Target, a retroviral aspartyl protease from Chloroflexota: MGEVVATLGIWAADGSRIENINMRVDTGASFSQLPGKTLRDLGWIPTLPRLRADLVDGTQTTVEVGEVRVRYGEESLTRLFVFGEEDCPKLLGSDTLQGLRLGVDPVNHVLIDIPTHR

Starting design, a 91-residue minibinder: DRHDEIIRRRREQLPAAAEAMAAAVKREFGGDEEPQISMTAERDGDLVVIRLRFRKRKVQLNLTLEINIGFPFLLALGILLHFIIQYLKKQ

In silico complex, binder last:
């Protein structure tokens, strides 16, 4: 399946503006992810939960998670985001897609609306 | 001995959660290999500390997740799963 890219609006935490960011749709990612610097520059502060990972190669890393308000079309909502490293992939994950009632069209490689009724 | 019992009473094993996490990883990657996952939870004041050990082939991860007492447990599991899946995709 070809890569699906979508533009997601990321609200500044104070509500003053929206930053439109191109993101890779990844239905295998539970949560959306953006570089932590990008989210912090918009005023989002990751508090808890905090994740620390100790890898077998001796690498230790801390991953921060926090709430971020997003917009797609006329819809806005708050979802958990992973505050990734500066060079992390920009992922639009399944939690955000489900909250926005969006699915993936595998033929045309685009997002489509899913009806909100039954 | 009782000293060991006191230590164990402060740390709760989470075998059902570990089993669910292993199944989710197996479904995501479509392989026949069973990942080995163990999980514990421990309360530290107003925080809950969840520890997860993951092993699959040559990959090993030790994850420590700190959450507030009231944080939804299923979301905490989702955060751990997200990291594991993203890490495995990079391998």
């Amino acid at each position: 399946m070809g890569e699906v890219v979508a533009t997601l609006g990321i609200w500044a935490a104070d509500g003053s503006r929206i930053e439109n960011i191109n993101m890779r749709v990844d239905t295998g990612a539970s949560f959306s992810q953006l570089p932590g610097k990008t989210l912090r520059d918009l005023g989002w502060i990751p508090t808890l939960p905090r994740l620390r990972a100790d890898l077998v190669d001796g690498t230790q890393t801390t991953v921060e998670v926090g709430e971020v308000r997003v917009r797609y079309g006329e819809e806005s909502l708050t979802r958990l985001f992973v505050f990734g490293e500066e060079d992390c992939p920009k992922l639009l994950g399944s939690d955000t897609l489900q909250g926005l009632r969006l699915g993936v069209d595998p033929v045309n490689h685009v997002l489509i609306d899913i009806p909100t009724h039954r | 001995d009782r000293h060991d019992e006191i230590i164990r009473r402060r740390r709760e094993q989470l075998p059902a959660a570990a089993e669910a996490m292993a199944a989710a990883v197996k479904r995501e990657f479509g392989g026949d290999e069973e990942p080995q996952i163990s999980m514990t939870a421990e309360r530290d004041g107003d925080l809950v500390v969840i520890r997860l050990r993951f092993r699959k082939r040559k990959v090993q991860l030790n994850l420590t997740l700190e959450i507030n007492i009231g944080f939804p447990f299923l979301l905490a599991l989702g955060i751990l799963l997200h990291f594991i899946i993203q890490y495995l995709k990079k391998q």

The site combines an exposed target strand with a neighboring hydrophobic patch. On the binder's third strand, Asn62, Thr64 and Glu66 form backbone hydrogen bonds with target Asp54, Arg52 and Arg50. From the binder's second helix, Ile79, His82 and Phe83 cover the patch around target Phe31, Pro49 and Leu51, while Lys89 forms a salt bridge with target Asp26.

None of these binders has been made or tested; structures and binding effects alike are predictions. Each variant is built from and compared with the reference, the best design so far.

Q: Is E66K a gain, a loss or neutral for predicted binding?

A: A gain, and it becomes the reference. Both glutamate and lysine make a backbone hydrogen bond with target Arg50, so the contacts do not explain why reversing the charge helps.

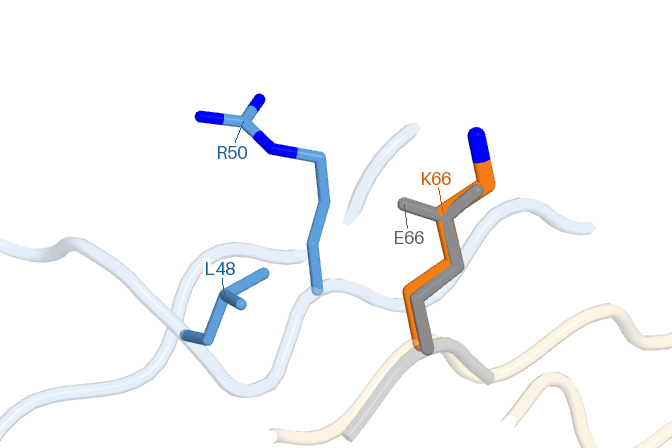
E66K beside target Leu48 and Arg50, with the old side chain gray, the new one orange and target residues blue. Each close-up shows one of several predicted models, with close polar atoms joined by dashes; only those that persist from model to model count as bonds in the text.

Q: What's the predicted binding verdict on L65S/K66S/F83R?

A: Unfavorable: much weaker binding, with no reliable placement on the target. In the reference, binder Leu65 and Phe83 both rest on target Leu51, and Phe83 also reaches Ala53, Thr61 and Val63. Polar replacements probably suit this largely greasy surface poorly, though no single change can be blamed.

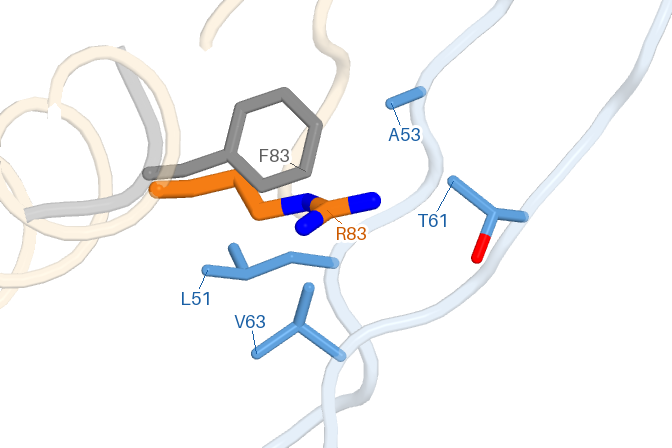
F83R with target Leu51, Ala53, Thr61 and Val63.

Q: Is Q86Y modelled as a stronger binder than the reference, or a weaker one?

A: A weaker one. On the second helix, Gln86 grazes target Asp26, Ala29 and Leu91, whereas tyrosine finds no lasting partner. Contacts shift elsewhere too, with binder Phe83 trading target Ala53 and Thr61 for Val82, so the bulky ring may disturb how the helix sits.

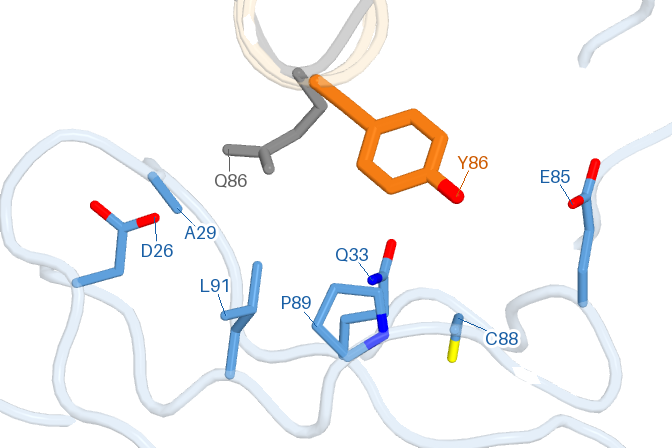
Q86Y amid target residues including Asp26, Ala29 and Leu91.

Q: How would you label K66I for expected binding: gain, loss or neutral?

A: Neutral, so Lys66 stays. Isoleucine keeps the backbone bond to target Arg50 and adds packing against Leu48. An extra contact does not necessarily improve a design.

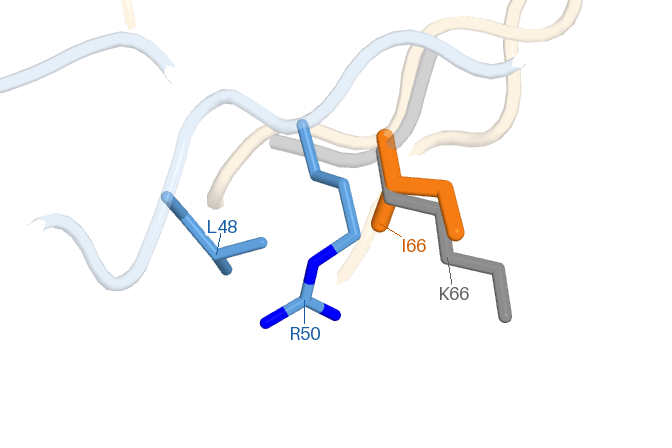
K66I next to target Leu48 and Arg50.

Q: What's the computed verdict on T64W/I79T/Q86M?

A: Unfavorable: far weaker predicted binding, and no dependable model of the complex. Binder Thr64 normally pairs with the backbone of target Arg52, and Ile79 nestles against target Phe31, Pro49 and Val65. A smaller, polar residue at 79 could undermine that packing, but the other changes may contribute.

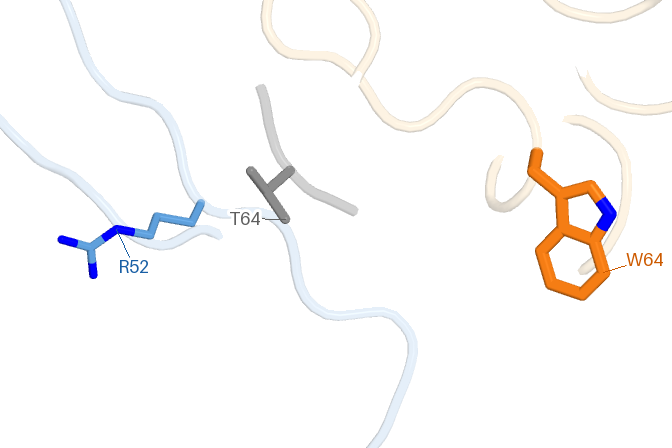
T64W near target Arg52, with the variant laid onto the earlier design's pose.

Q: Which better describes L61K in the prediction: a stronger binder or a weaker one?

A: A far weaker one, which cannot be placed with confidence. Leu61, on the binder's third strand, only brushes target Asp54 and Leu55. Such light contact hardly explains the loss; the leucine may instead support the binder's own fold.

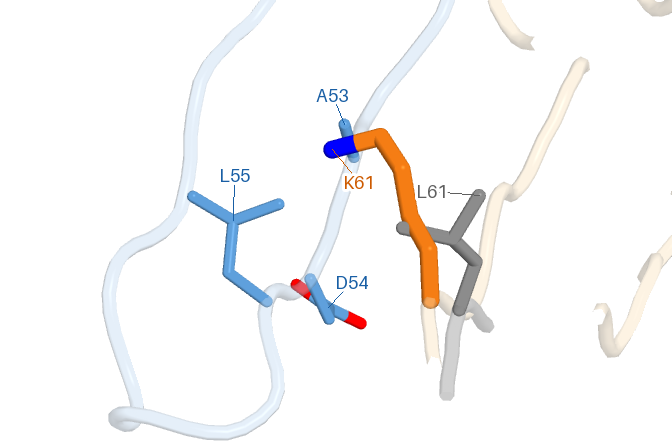
L61K with target Ala53, Asp54 and Leu55.

Q: Does L47G count as a gain, a loss or neutral for modelled binding?

A: A loss. Leu47, on the binder's second strand, makes a glancing contact with target Leu48 that glycine lacks. Glycine also favors flexibility, so it may loosen the sheet.

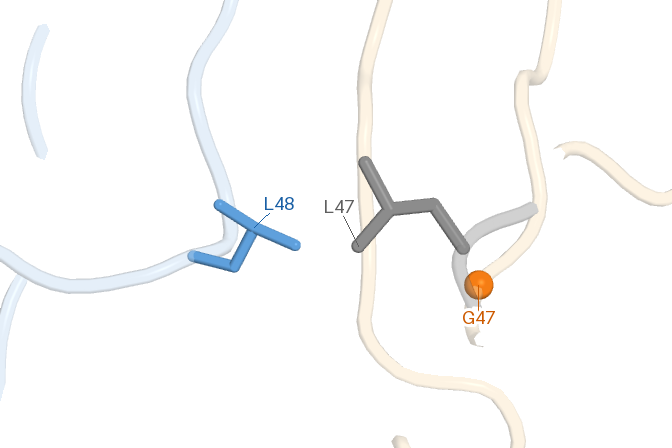
L47G beside target Leu48.

Q: What's the verdict on predicted binding for L75T?

A: Indifferent: no real change, and Leu75 is retained. This second-helix leucine skims target Phe31, while threonine packs against it more steadily. The position appears to tolerate a smaller, more polar side chain.

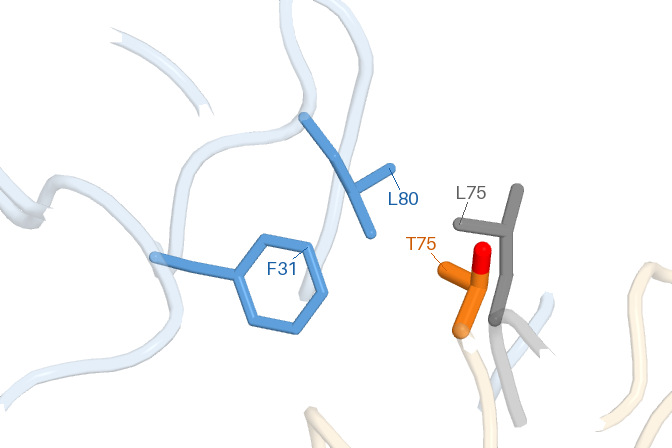
L75T with target Phe31 and Leu80.

Q: Is F71I expected to bind more strongly than the reference, or more weakly?

A: Much more weakly. Phe71, in a binder loop, lies against target Pro49, and isoleucine loses that contact. New packing by binder Leu65 and Ile79 does not compensate. Aromatic rings stack well on proline, which may be what the shorter, branched chain cannot reproduce.

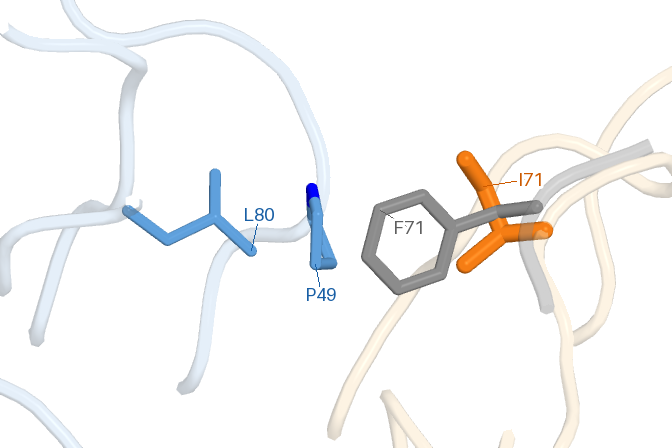
F71I near target Pro49 and Leu80.

Q: Gain, loss or neutral: what is predicted for binding with I85Y?

A: A gain, and the new reference carries E66K/I85Y. On the second helix, Ile85 scarcely reaches target Gly28. Tyrosine packs along the target loop at Asp26, Gly28 and Ala29 and hydrogen bonds to Asp26, while the backbone of binder Gly78 gains a bond to target Ser30. A flat ring with a polar tip seems well matched to small loop residues beside an acid.

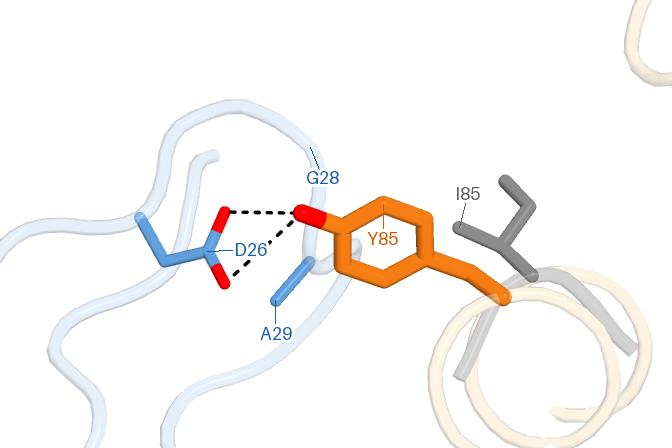
I85Y with target Asp26, Gly28 and Ala29.

Q: What's the modelled binding verdict on L63F/I79L/F83I?

A: Unfavorable: much weaker binding. Binder position 63 still meets target Ala53, but position 79 loses target Pro49 and Leu80, and position 83 loses target Ala53 and Thr61. The backbone bond between binder Lys66 and target Arg50 also disappears. Every replacement is hydrophobic, which suggests that shape matters as well, although the individual effects cannot be separated.

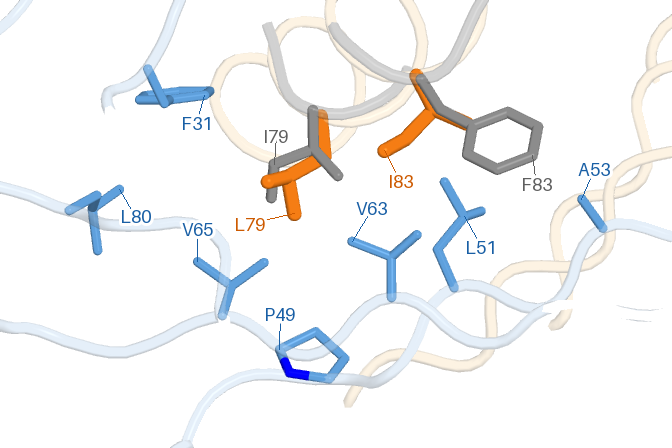
I79L/F83I amid target residues including Phe31, Pro49, Leu51 and Val63.

Q: Does K66E/F71Y/L75Y give a stronger predicted binder than the reference, or a weaker one?

A: A stronger one, and all three changes enter the reference. The restored Glu66 keeps the backbone bond to target Arg50 and adds a salt bridge with it. Binder Tyr71 preserves the ring contact with target Pro49. Binder Tyr75 only grazes target Phe31 and Asp95, where leucine packs on Phe31. The salt bridge is a tempting explanation, but E66K alone is favorable in the starting design, and no change here can take sole credit.

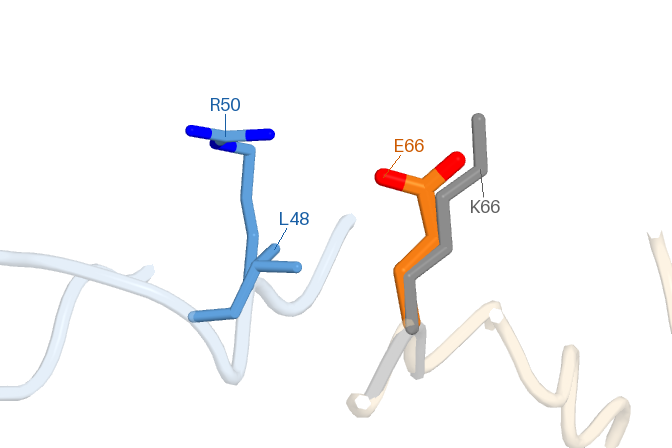
K66E beside target Leu48 and Arg50.

Q: Would you label Y85W a gain, a loss or neutral for computed binding?

A: A loss. Tryptophan merely brushes target Gly28, giving up tyrosine's hydrogen bond to Asp26 and its packing along the loop. Being aromatic is apparently not enough here; tyrosine's size and hydroxyl probably fit better.

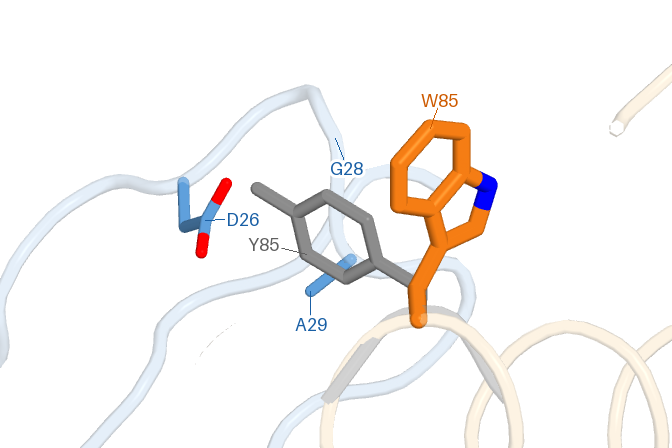
Y85W with target Asp26, Gly28 and Ala29.

Q: What binding verdict is predicted for R51E/Y71F/K89R?

A: Unfavorable: weaker binding. Binder position 51, on the second strand, has no steady target partner either way, and Phe71 still rests on target Pro49. Binder Arg89, like lysine, pairs with target Asp26 while lying near the positive charge of Arg24. These unchanged contacts leave the loss unexplained.

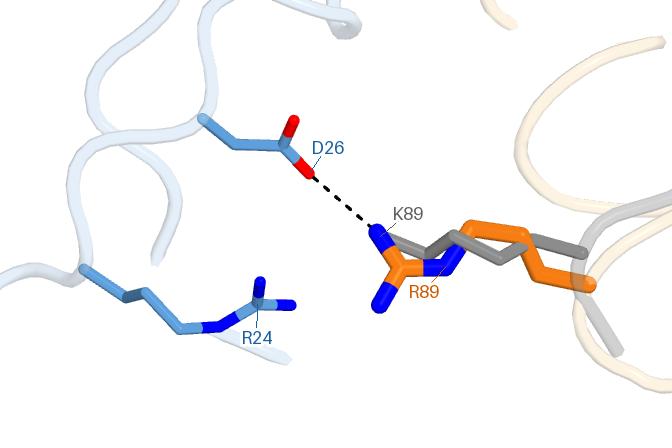
K89R near target Arg24 and Asp26.

Q: Which is expected of D1S/Y71F/Q86Y: stronger binding or weaker?

A: Weaker. Binder position 1 makes no lasting target contact, and position 71 keeps its packing on target Pro49. Binder Tyr86 settles on target Pro89 in place of glutamine's scattered light contacts. Q86Y is a plausible cause, since it also fares worse alone, but Y71F may share the blame.

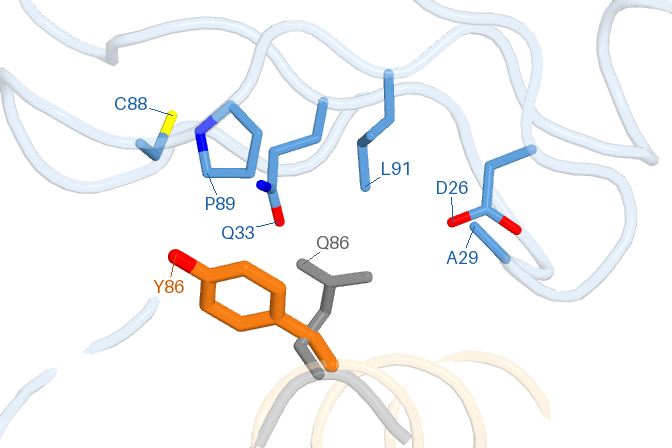
Q86Y amid target residues including Gln33, Pro89 and Leu91.

Q: For predicted binding, is R10I a gain, a loss or neutral?

A: A large loss. Neither residue at this first-helix position holds a target contact, yet the interface shifts. Binder Gly78 and Tyr85 lose their hydrogen bonds to target Ser30 and Asp26, and binder Asn68 leaves target Leu48, although Tyr75 gains a bond to target Asp95. Arg10 may help maintain the fold that positions these residues.

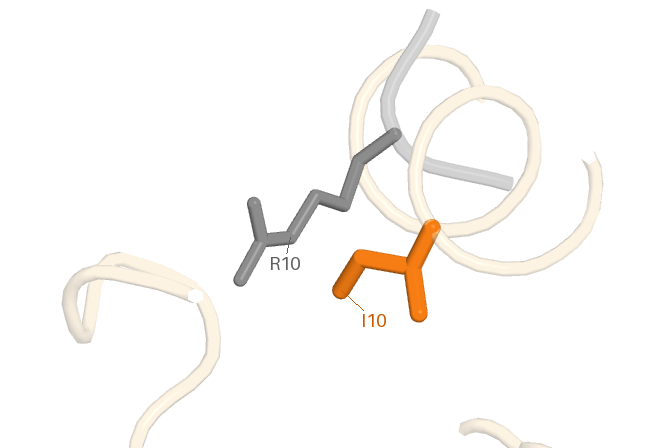
R10I, with the old binder laid onto the new pose and no target residue close enough to draw.

Q: What's the computed binding verdict on L65V/E66D/F83K?

A: Unfavorable: far weaker binding, with no trustworthy bound arrangement. The variant alters binder Leu65 and Phe83, which cover target Leu51, and shortens the acid that pairs with target Arg50. As with F83R, a charge facing the hydrophobic patch is a likely problem, but again it comes with other changes.

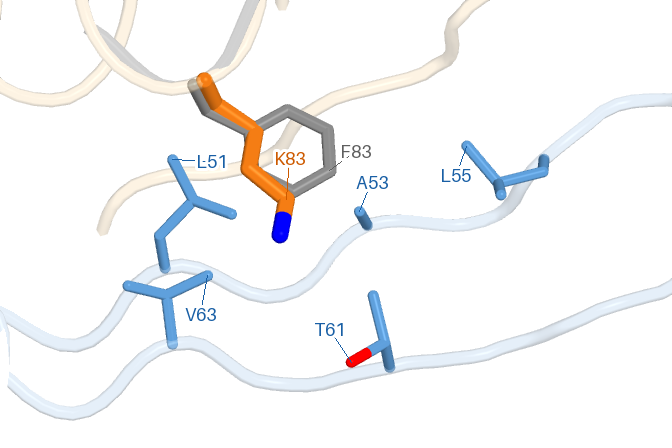
F83K with target Leu51, Ala53, Leu55, Thr61 and Val63.

Q: Is D1S/Y85I/Q86Y predicted to be a stronger binder than the reference, or a weaker one?

A: A much weaker one. None of the new side chains keeps a steady hold on the target. Binder Tyr85's loop packing and bond to target Asp26 vanish, as does the bond from binder Gly78 to target Ser30. This mirrors the contacts gained with I85Y, though Q86Y may add to the damage.

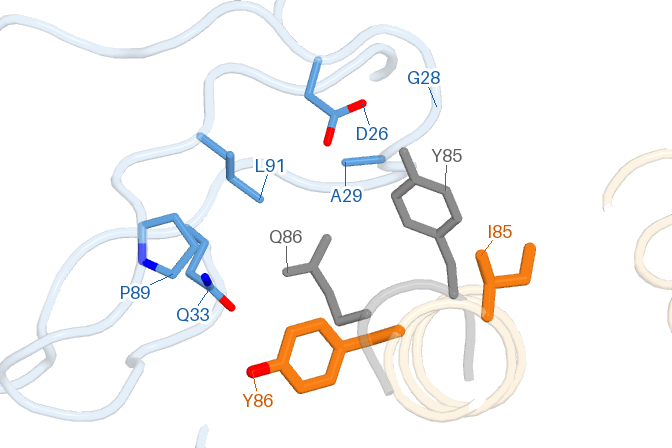
Y85I/Q86Y near target residues including Asp26, Gly28, Ala29 and Pro89.

The best design overall carries F71Y/L75Y/I85Y, with position 66 back at its original glutamate, and is predicted to bind far better than the start, with a confidently modelled interface.

Final sequence: DRHDEIIRRRREQLPAAAEAMAAAVKREFGGDEEPQISMTAERDGDLVVIRLRFRKRKVQLNLTLEINIGYPFLYALGILLHFIYQYLKKQ

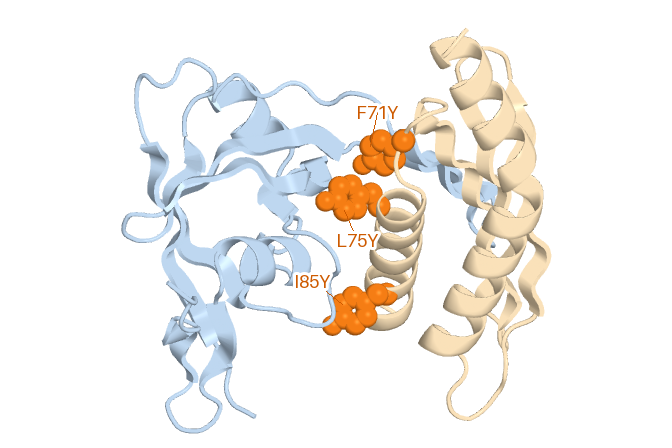
The whole final complex, with the target pale blue, the binder pale orange and the side chains changed by F71Y/L75Y/I85Y as orange spheres.

The predictions favor a binder that pairs a strand with the target and lays a helix across the adjacent patch. Binder positions 62, 64 and 66 supply backbone bonds to target Asp54, Arg52 and Arg50, and position 66 accepts glutamate, lysine or isoleucine. Well-fitted hydrophobic side chains at binder Leu63, Leu65, Ile79 and Phe83 cover target Phe31, Pro49, Leu51 and Ala53, with an aromatic ring at binder position 71 against the proline. At the more polar end, tyrosine is preferred at 85, joining binder Lys89 at target Asp26, while binder His82 hydrogen bonds to target Gln33 and the backbone of Phe31.

The predictions disfavor combinations that put charge or polarity into the hydrophobic cluster or reshape it, along with isoleucine at 71, tryptophan at 85 and tyrosine at 86. They also favor keeping binder Arg10, Leu47 and Leu61, where the replacements tried are costly despite little or no contact with the target.